# Designing a minibinder for an archaeal SpoVT-AbrB protein

How can a small protein grip a surface that mixes strand edges, hydrophobic side chains and many positive charges? Backbone groups need hydrogen-bond partners, nonpolar patches need a close fit, and charges need water or an opposite charge. This is the problem posed by the SpoVT-AbrB domain-containing protein from a Thermoproteota archaeon.

Target sequence: MISLPRLVVRLQEKSWVRDGKRYRTYHVTLPKPFVDRLGLEKGDRLEVRLEDGRIVYIPRPRRPPTRGRQTTLF

Starting binder, 88 residues: MERMTVERVSAVLLMEDGEPLEPGGEAVLIFVRAVFVRTEGGWEVERVEFDVDEGALTPFEREHLDIVLEFLREDVEEEVAEINELEQ

Backbone model:
Amino acid sequence: MISLPRLVVRLQEKSWVRDGKRYRTYHVTLPKPFVDRLGLEKGDRLEVRLEDGRIVYIPRPRRPPTRGRQTTLF
Amino acid sequence: MERMTVERVSAVLLMEDGEPLEPGGEAVLIFVRAVFVRTEGGWEVERVEFDVDEGALTPFEREHLDIVLEFLREDVEEEVAEINELEQ
Repeated sequence: MISLPRLVVRLQEKSWVRDGKRYRTYHVTLPKPFVDRLGLEKGDRLEVRLEDGRIVYIPRPRRPPTRGRQTTLF
Repeated sequence: MERMTVERVSAVLLMEDGEPLEPGGEAVLIFVRAVFVRTEGGWEVERVEFDVDEGALTPFEREHLDIVLEFLREDVEEEVAEINELEQ
């Protein structure tokens, strides 16, 4: 672990206007070792949280909503 | 003709201003495959393919997907420019 180089990614932000409302994206390229280790695939979602001054991406599995939950895939 | 393929995975958080998802939101994964072709002036983008599960998108995300993909294409264009600079 200590011998591994630090991974650096660029945060990209873009904005646009549609029908008088402003929208934006924030996107990053995920380091391939993280994608491979977590087995992430297209259609997977990452919950994005701010924790202790850190941006944390948490994988959400793709599955039907459970009873009482309908807004995210698991 | 010489070609190079680059694959990327972008985590994209899409939002409307004034509608923050605090303490966060959900980023969607878009897989990007770019093919660069070698020309006299260096590498050029031949094509960019996006792999996204449209059925997994919300209506909001689907409405704006076209613009998001254009931004991701711009990132690919910047990458090839950086590659060409390294060869200079």

All structures and binding effects here come from computation, not laboratory measurement. Each round changes the baseline, meaning the best binder so far.

## Round 1

What does G55E do to a binder loop glycine that has no lasting contact with the target?

Predicted stability is about the same, so the baseline stands. The glutamate also finds no steady partner, which probably leaves its charge little to contribute.

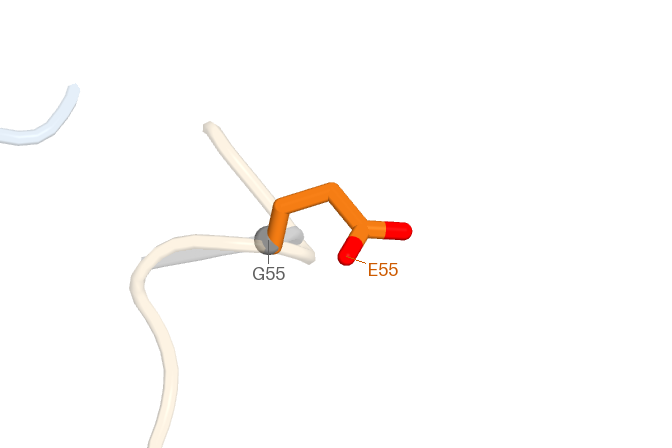
G55E, with no target residue near enough to draw; close-ups show old side chains in gray, new ones in orange and target residues in blue. The close-ups each come from a single predicted structure, whose polar contacts are dashed; the text counts only contacts that most of the models share.

## Round 2

Binder A11, in the first strand, pairs its backbone with target V28 and touches L30 and Y57. Binder E26, in the second, forms salt bridges with target R45 and R60. How do A11V and E26K fare together?

They are predicted to destabilize the complex and are dropped. Valine additionally reaches target L46, while lysine loses the salt bridges and makes a backbone hydrogen bond to R45. A positive charge beside arginines is a plausible cost, but valine may share the blame.

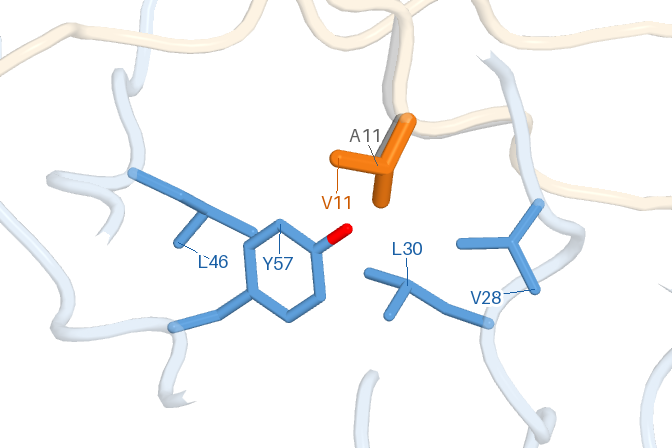
A11V among target V28, L30, L46 and Y57.

## Round 3

What if A11F alone puts a ring where alanine meets target L30 and Y57?

This change is predicted to destabilize the complex and is discarded. Phenylalanine keeps the backbone pairing and adds contacts with target V28, L46 and V48. The ring may crowd a space suited to alanine: more contact need not mean a better fit.

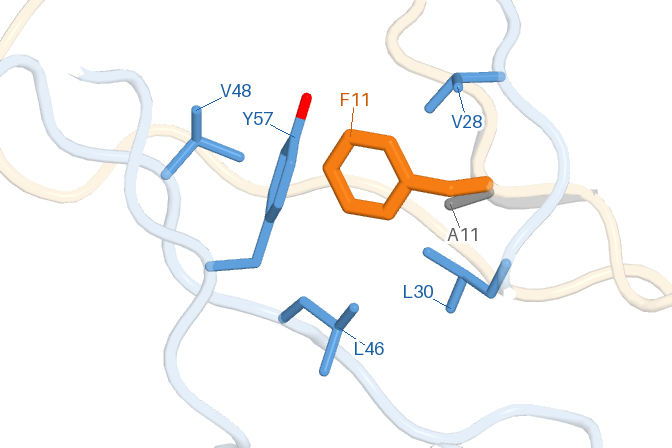
A11F with target V28, L30, L46, V48 and Y57.

## Round 4

Binder loop residue G25 pairs its backbone with target V48, and helix residue I67 rests against target W16. What follows from G25A with I67V?

The pair is predicted to stabilize the complex and enters the baseline. Both contacts persist, and binder D53 and A56 now touch target G43. Alanine may stiffen the loop, or valine may fit W16 better, but their effects cannot be separated.

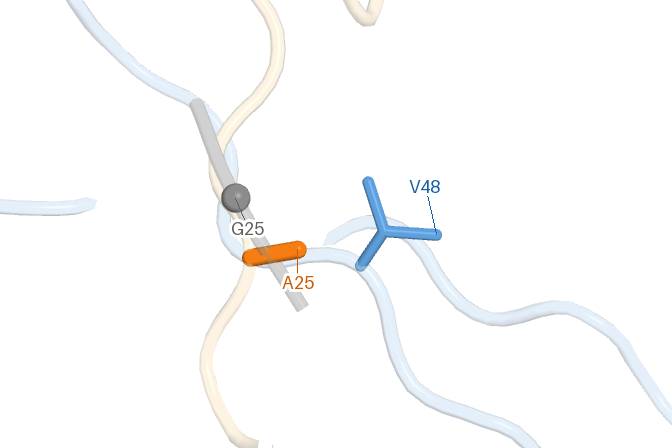
G25A beside target V48.

## Round 5

Binder S10, in the first strand, only grazes target V28 and T29. What does S10Y do?

It is predicted to stabilize the complex and is kept. Tyrosine lies against target H27 and T29, probably covering strand surface that serine leaves exposed. Binder L29 also gains a backbone hydrogen bond with target G43.

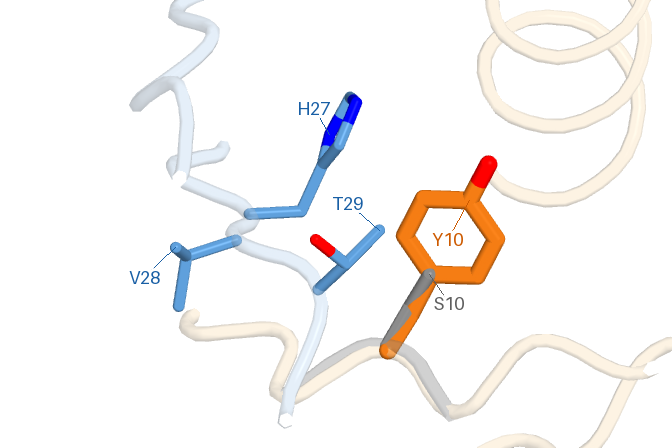
S10Y near target H27, V28 and T29.

## Round 6

Binder loop residue L57 skims target R45, while helix residue E78 skims Q12 and K14. Do L57F and E78W alter the picture?

Predicted stability hardly moves, and neither is kept. Phenylalanine still just brushes target R45, and tryptophan just brushes R10. Neither ring appears to find much surface to bury.

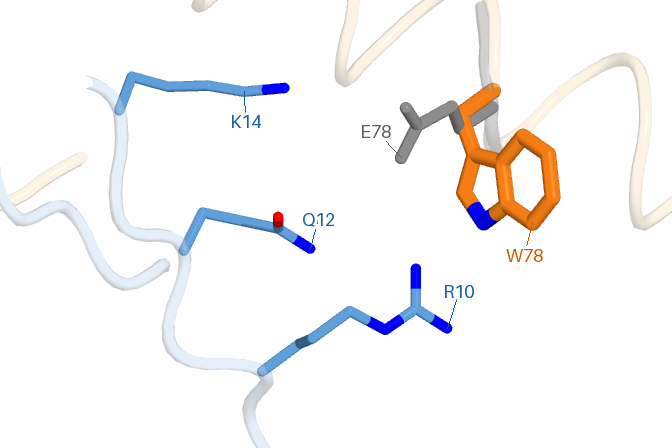
E78W with target R10, Q12 and K14.

## Round 7

On the current baseline, what does G55E do to the loop glycine that lacks a regular target partner?

The predicted effect is again neutral, and glycine stays. Glutamate makes only a glancing contact with target T66, presumably too little to matter.

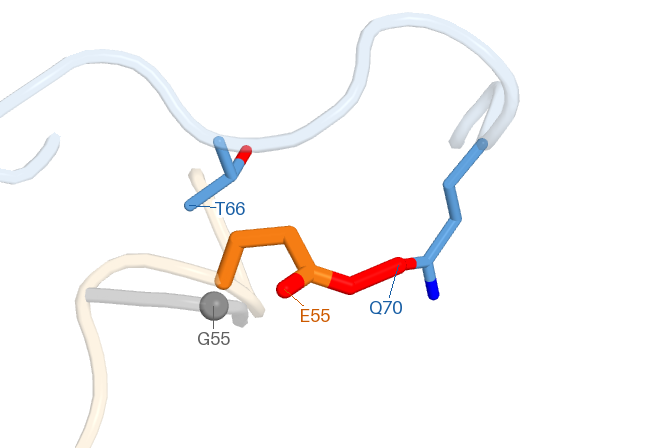
G55E with target T66 and Q70.

## Round 8

Binder loop residue D53 leans against target K42. What happens with D53A?

The complex is predicted to be about as stable, so the baseline holds. Alanine still touches K42, suggesting that this contact does not need a negative charge.

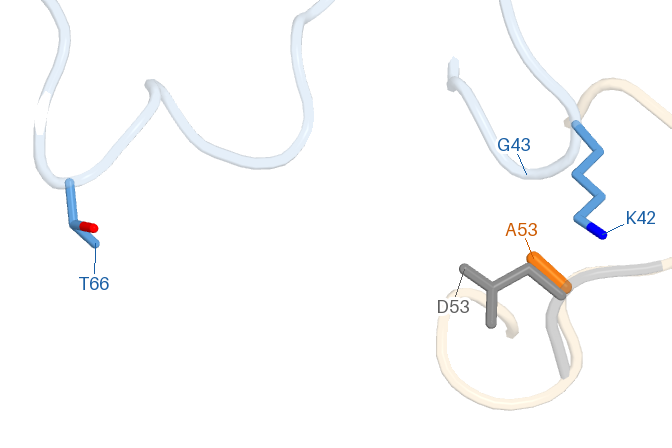
D53A near target K42, G43 and T66.

## Round 9

Binder strand residue L13 hydrogen-bonds to target T25 and Y26. On the second strand, binder L29 touches target L40, D44 and L46 and pairs its backbone with G43 and D44. What comes of L13I with L29H?

They are predicted to destabilize the complex severely and are rejected. The binder can no longer be placed reliably, so its contacts are unknown. Polar histidine may suit the target's leucines poorly, or isoleucine's branching may disturb the strand pairing; neither is tested alone.

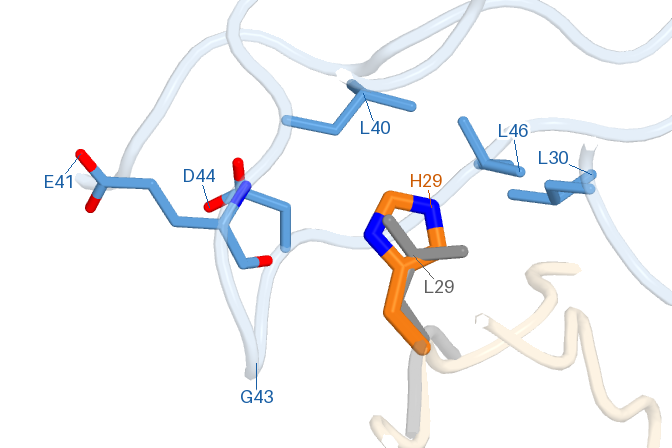
L29H with target L30, L40, E41, G43, D44 and L46.

## Round 10

Binder L57 lies at the fringe of target R45. Does L57I matter?

Predicted stability is essentially unchanged, and leucine remains. Isoleucine scarcely reaches R45 either, so this loop position seems peripheral.

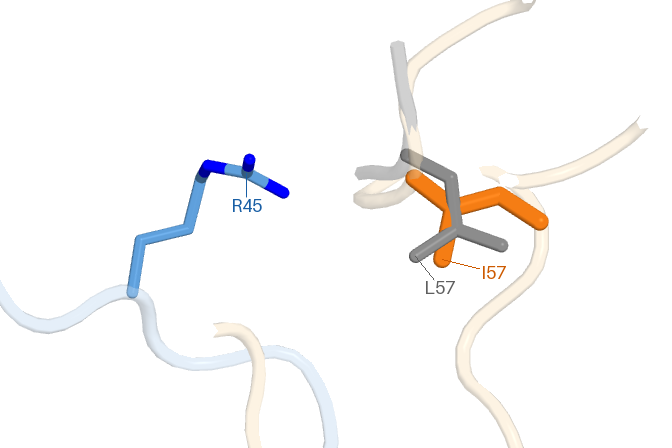
L57I near target R45.

## Round 11

Binder L14, in the first strand, lightly contacts target R24 and T25. How does L14H fare?

The change is predicted to destabilize the complex and is dropped. Histidine settles against target T25, while binder L13 loses its hydrogen bond to T25 and binder F71 loses contact with it. Histidine may disrupt its neighbors' fit.

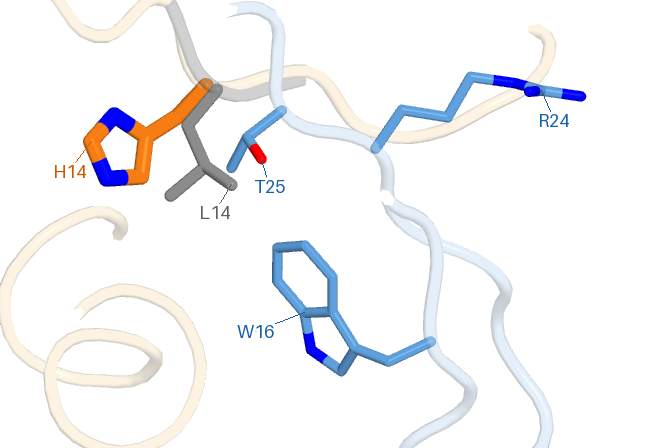
L14H with target W16, R24 and T25.

## Round 12

Binder A25 holds target V48 through a backbone hydrogen bond. What does A25I do?

It is predicted to leave stability much as it is, so alanine stays. Isoleucine adds side-chain contact with V48, but the binder loses its backbone bond to target G43. Gain and loss may cancel.

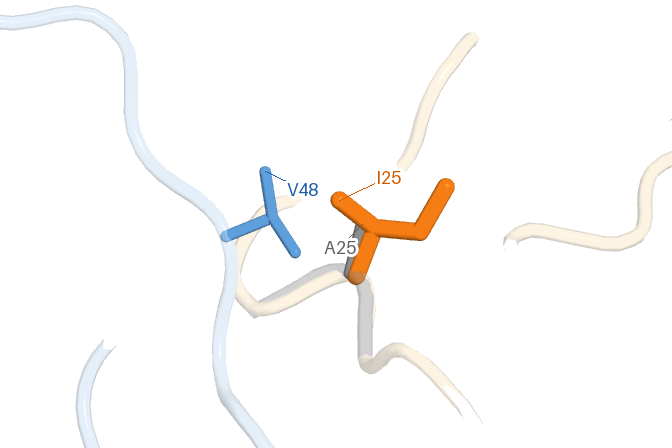
A25I beside target V48.

## Round 13

Binder Y10 covers target H27 and T29. What is the effect of Y10H?

The two versions are predicted to be similarly stable, and tyrosine is retained. Histidine covers the same residues and hydrogen-bonds to T29, suggesting that either flat ring serves here.

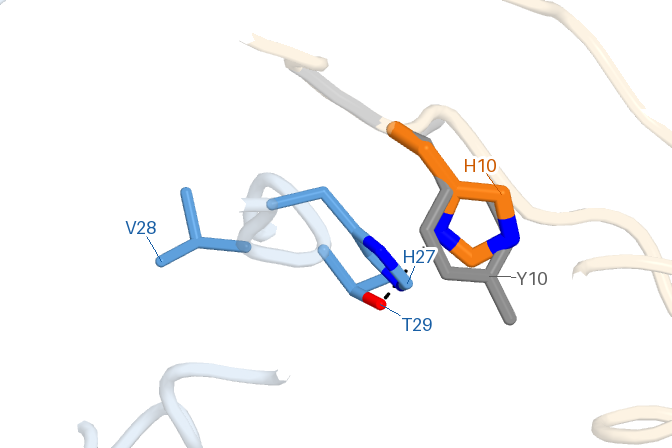
Y10H near target H27, V28 and T29.

## Round 14

Binder strand residue M15 pairs its backbone with target R24 and lays its side chain against Y26. What follows from M15S?

It is predicted to destabilize the complex, so methionine stays. Serine keeps the backbone bond but loses Y26, probably because it is too short to cover the ring.

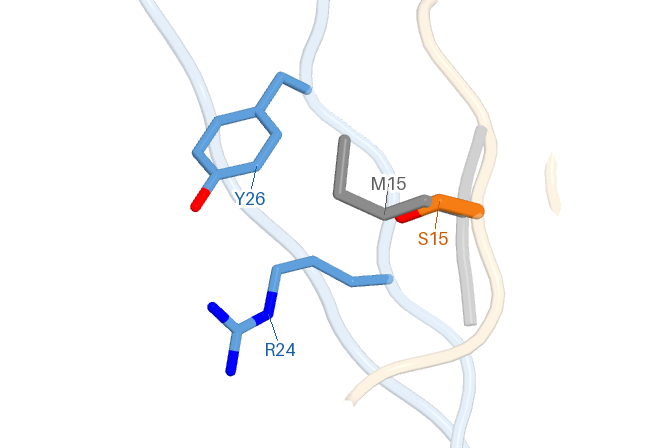
M15S with target R24 and Y26.

## Round 15

Binder M15 contacts target R24 and Y26. Binder loop residue D17 pairs with target R22, touches Y23 and forms a salt bridge with R24. How do M15A and D17S fare?

Together they are predicted to destabilize the complex and are set aside. Their backbone bonds survive, but the Y26 and Y23 contacts and the salt bridge disappear. Shortening methionine probably costs something, as in round 14; the share due to D17S is unknown.

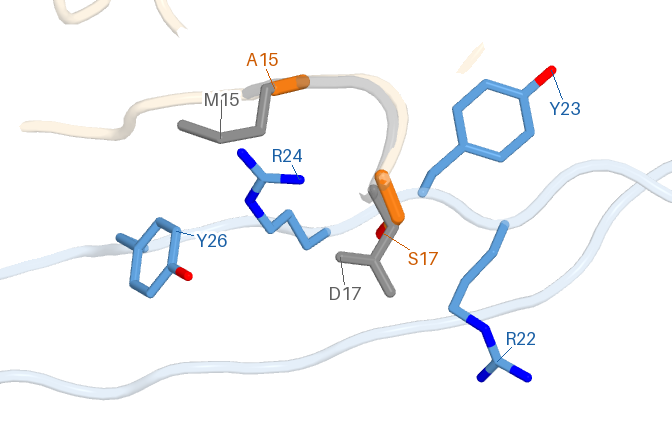
M15A and D17S with target R22, Y23, R24 and Y26.

## Round 16

Binder F31, in the second strand, touches target V35, E41 and K42. What does F31V do?

It is predicted to stabilize the complex and is kept. Valine retains only K42, while nearby binder L29 gains contact with target L30 and E41. The smaller, strand-friendly side chain may let L29 settle closer.

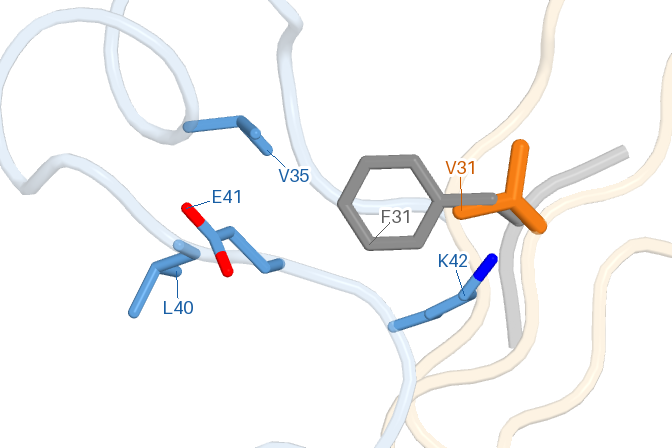
F31V with target V35, L40, E41 and K42.

## What this target wants

The best design carries S10Y, G25A, F31V and I67V, and is predicted to form a far more stable complex than the starting binder.

Final sequence: MERMTVERVYAVLLMEDGEPLEPGAEAVLIVVRAVFVRTEGGWEVERVEFDVDEGALTPFEREHLDVVLEFLREDVEEEVAEINELEQ

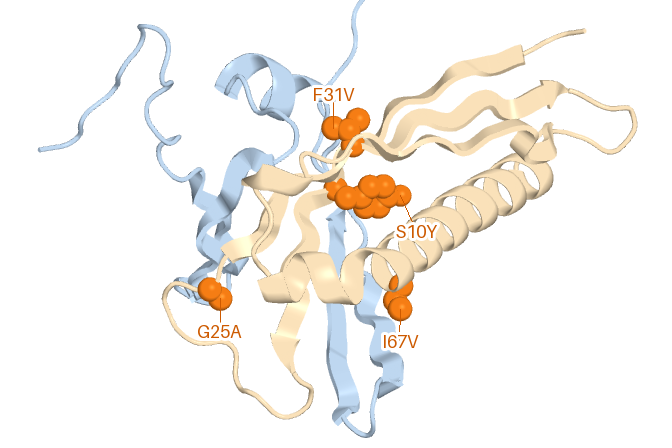
The final complex, with the target pale blue, the binder pale orange and changed side chains as orange spheres.

The predictions favor binder strands that pair along target R22 to L30 and G43 to V48. On the binder, they favor small alanine at 11, a flat ring at 10, leucine at 14, long methionine at 15 against target Y26, and compact valine at 31. Binder L13, L29, A25 and V67 are worth retaining, though the evidence comes mainly from paired changes.

In the model, acidic binder residues 17, 26, 51 and 61 meet target R24, R60, K42 and R45, while H64, V67 and F71 on the helix cover target W16. The changes tried at binder 53, 55, 57 and 78 make little predicted difference.

The predictions argue against bulk at 11, histidine at 14 and short side chains at 15, and, less certainly, against positive charge at 26 or histidine at 29.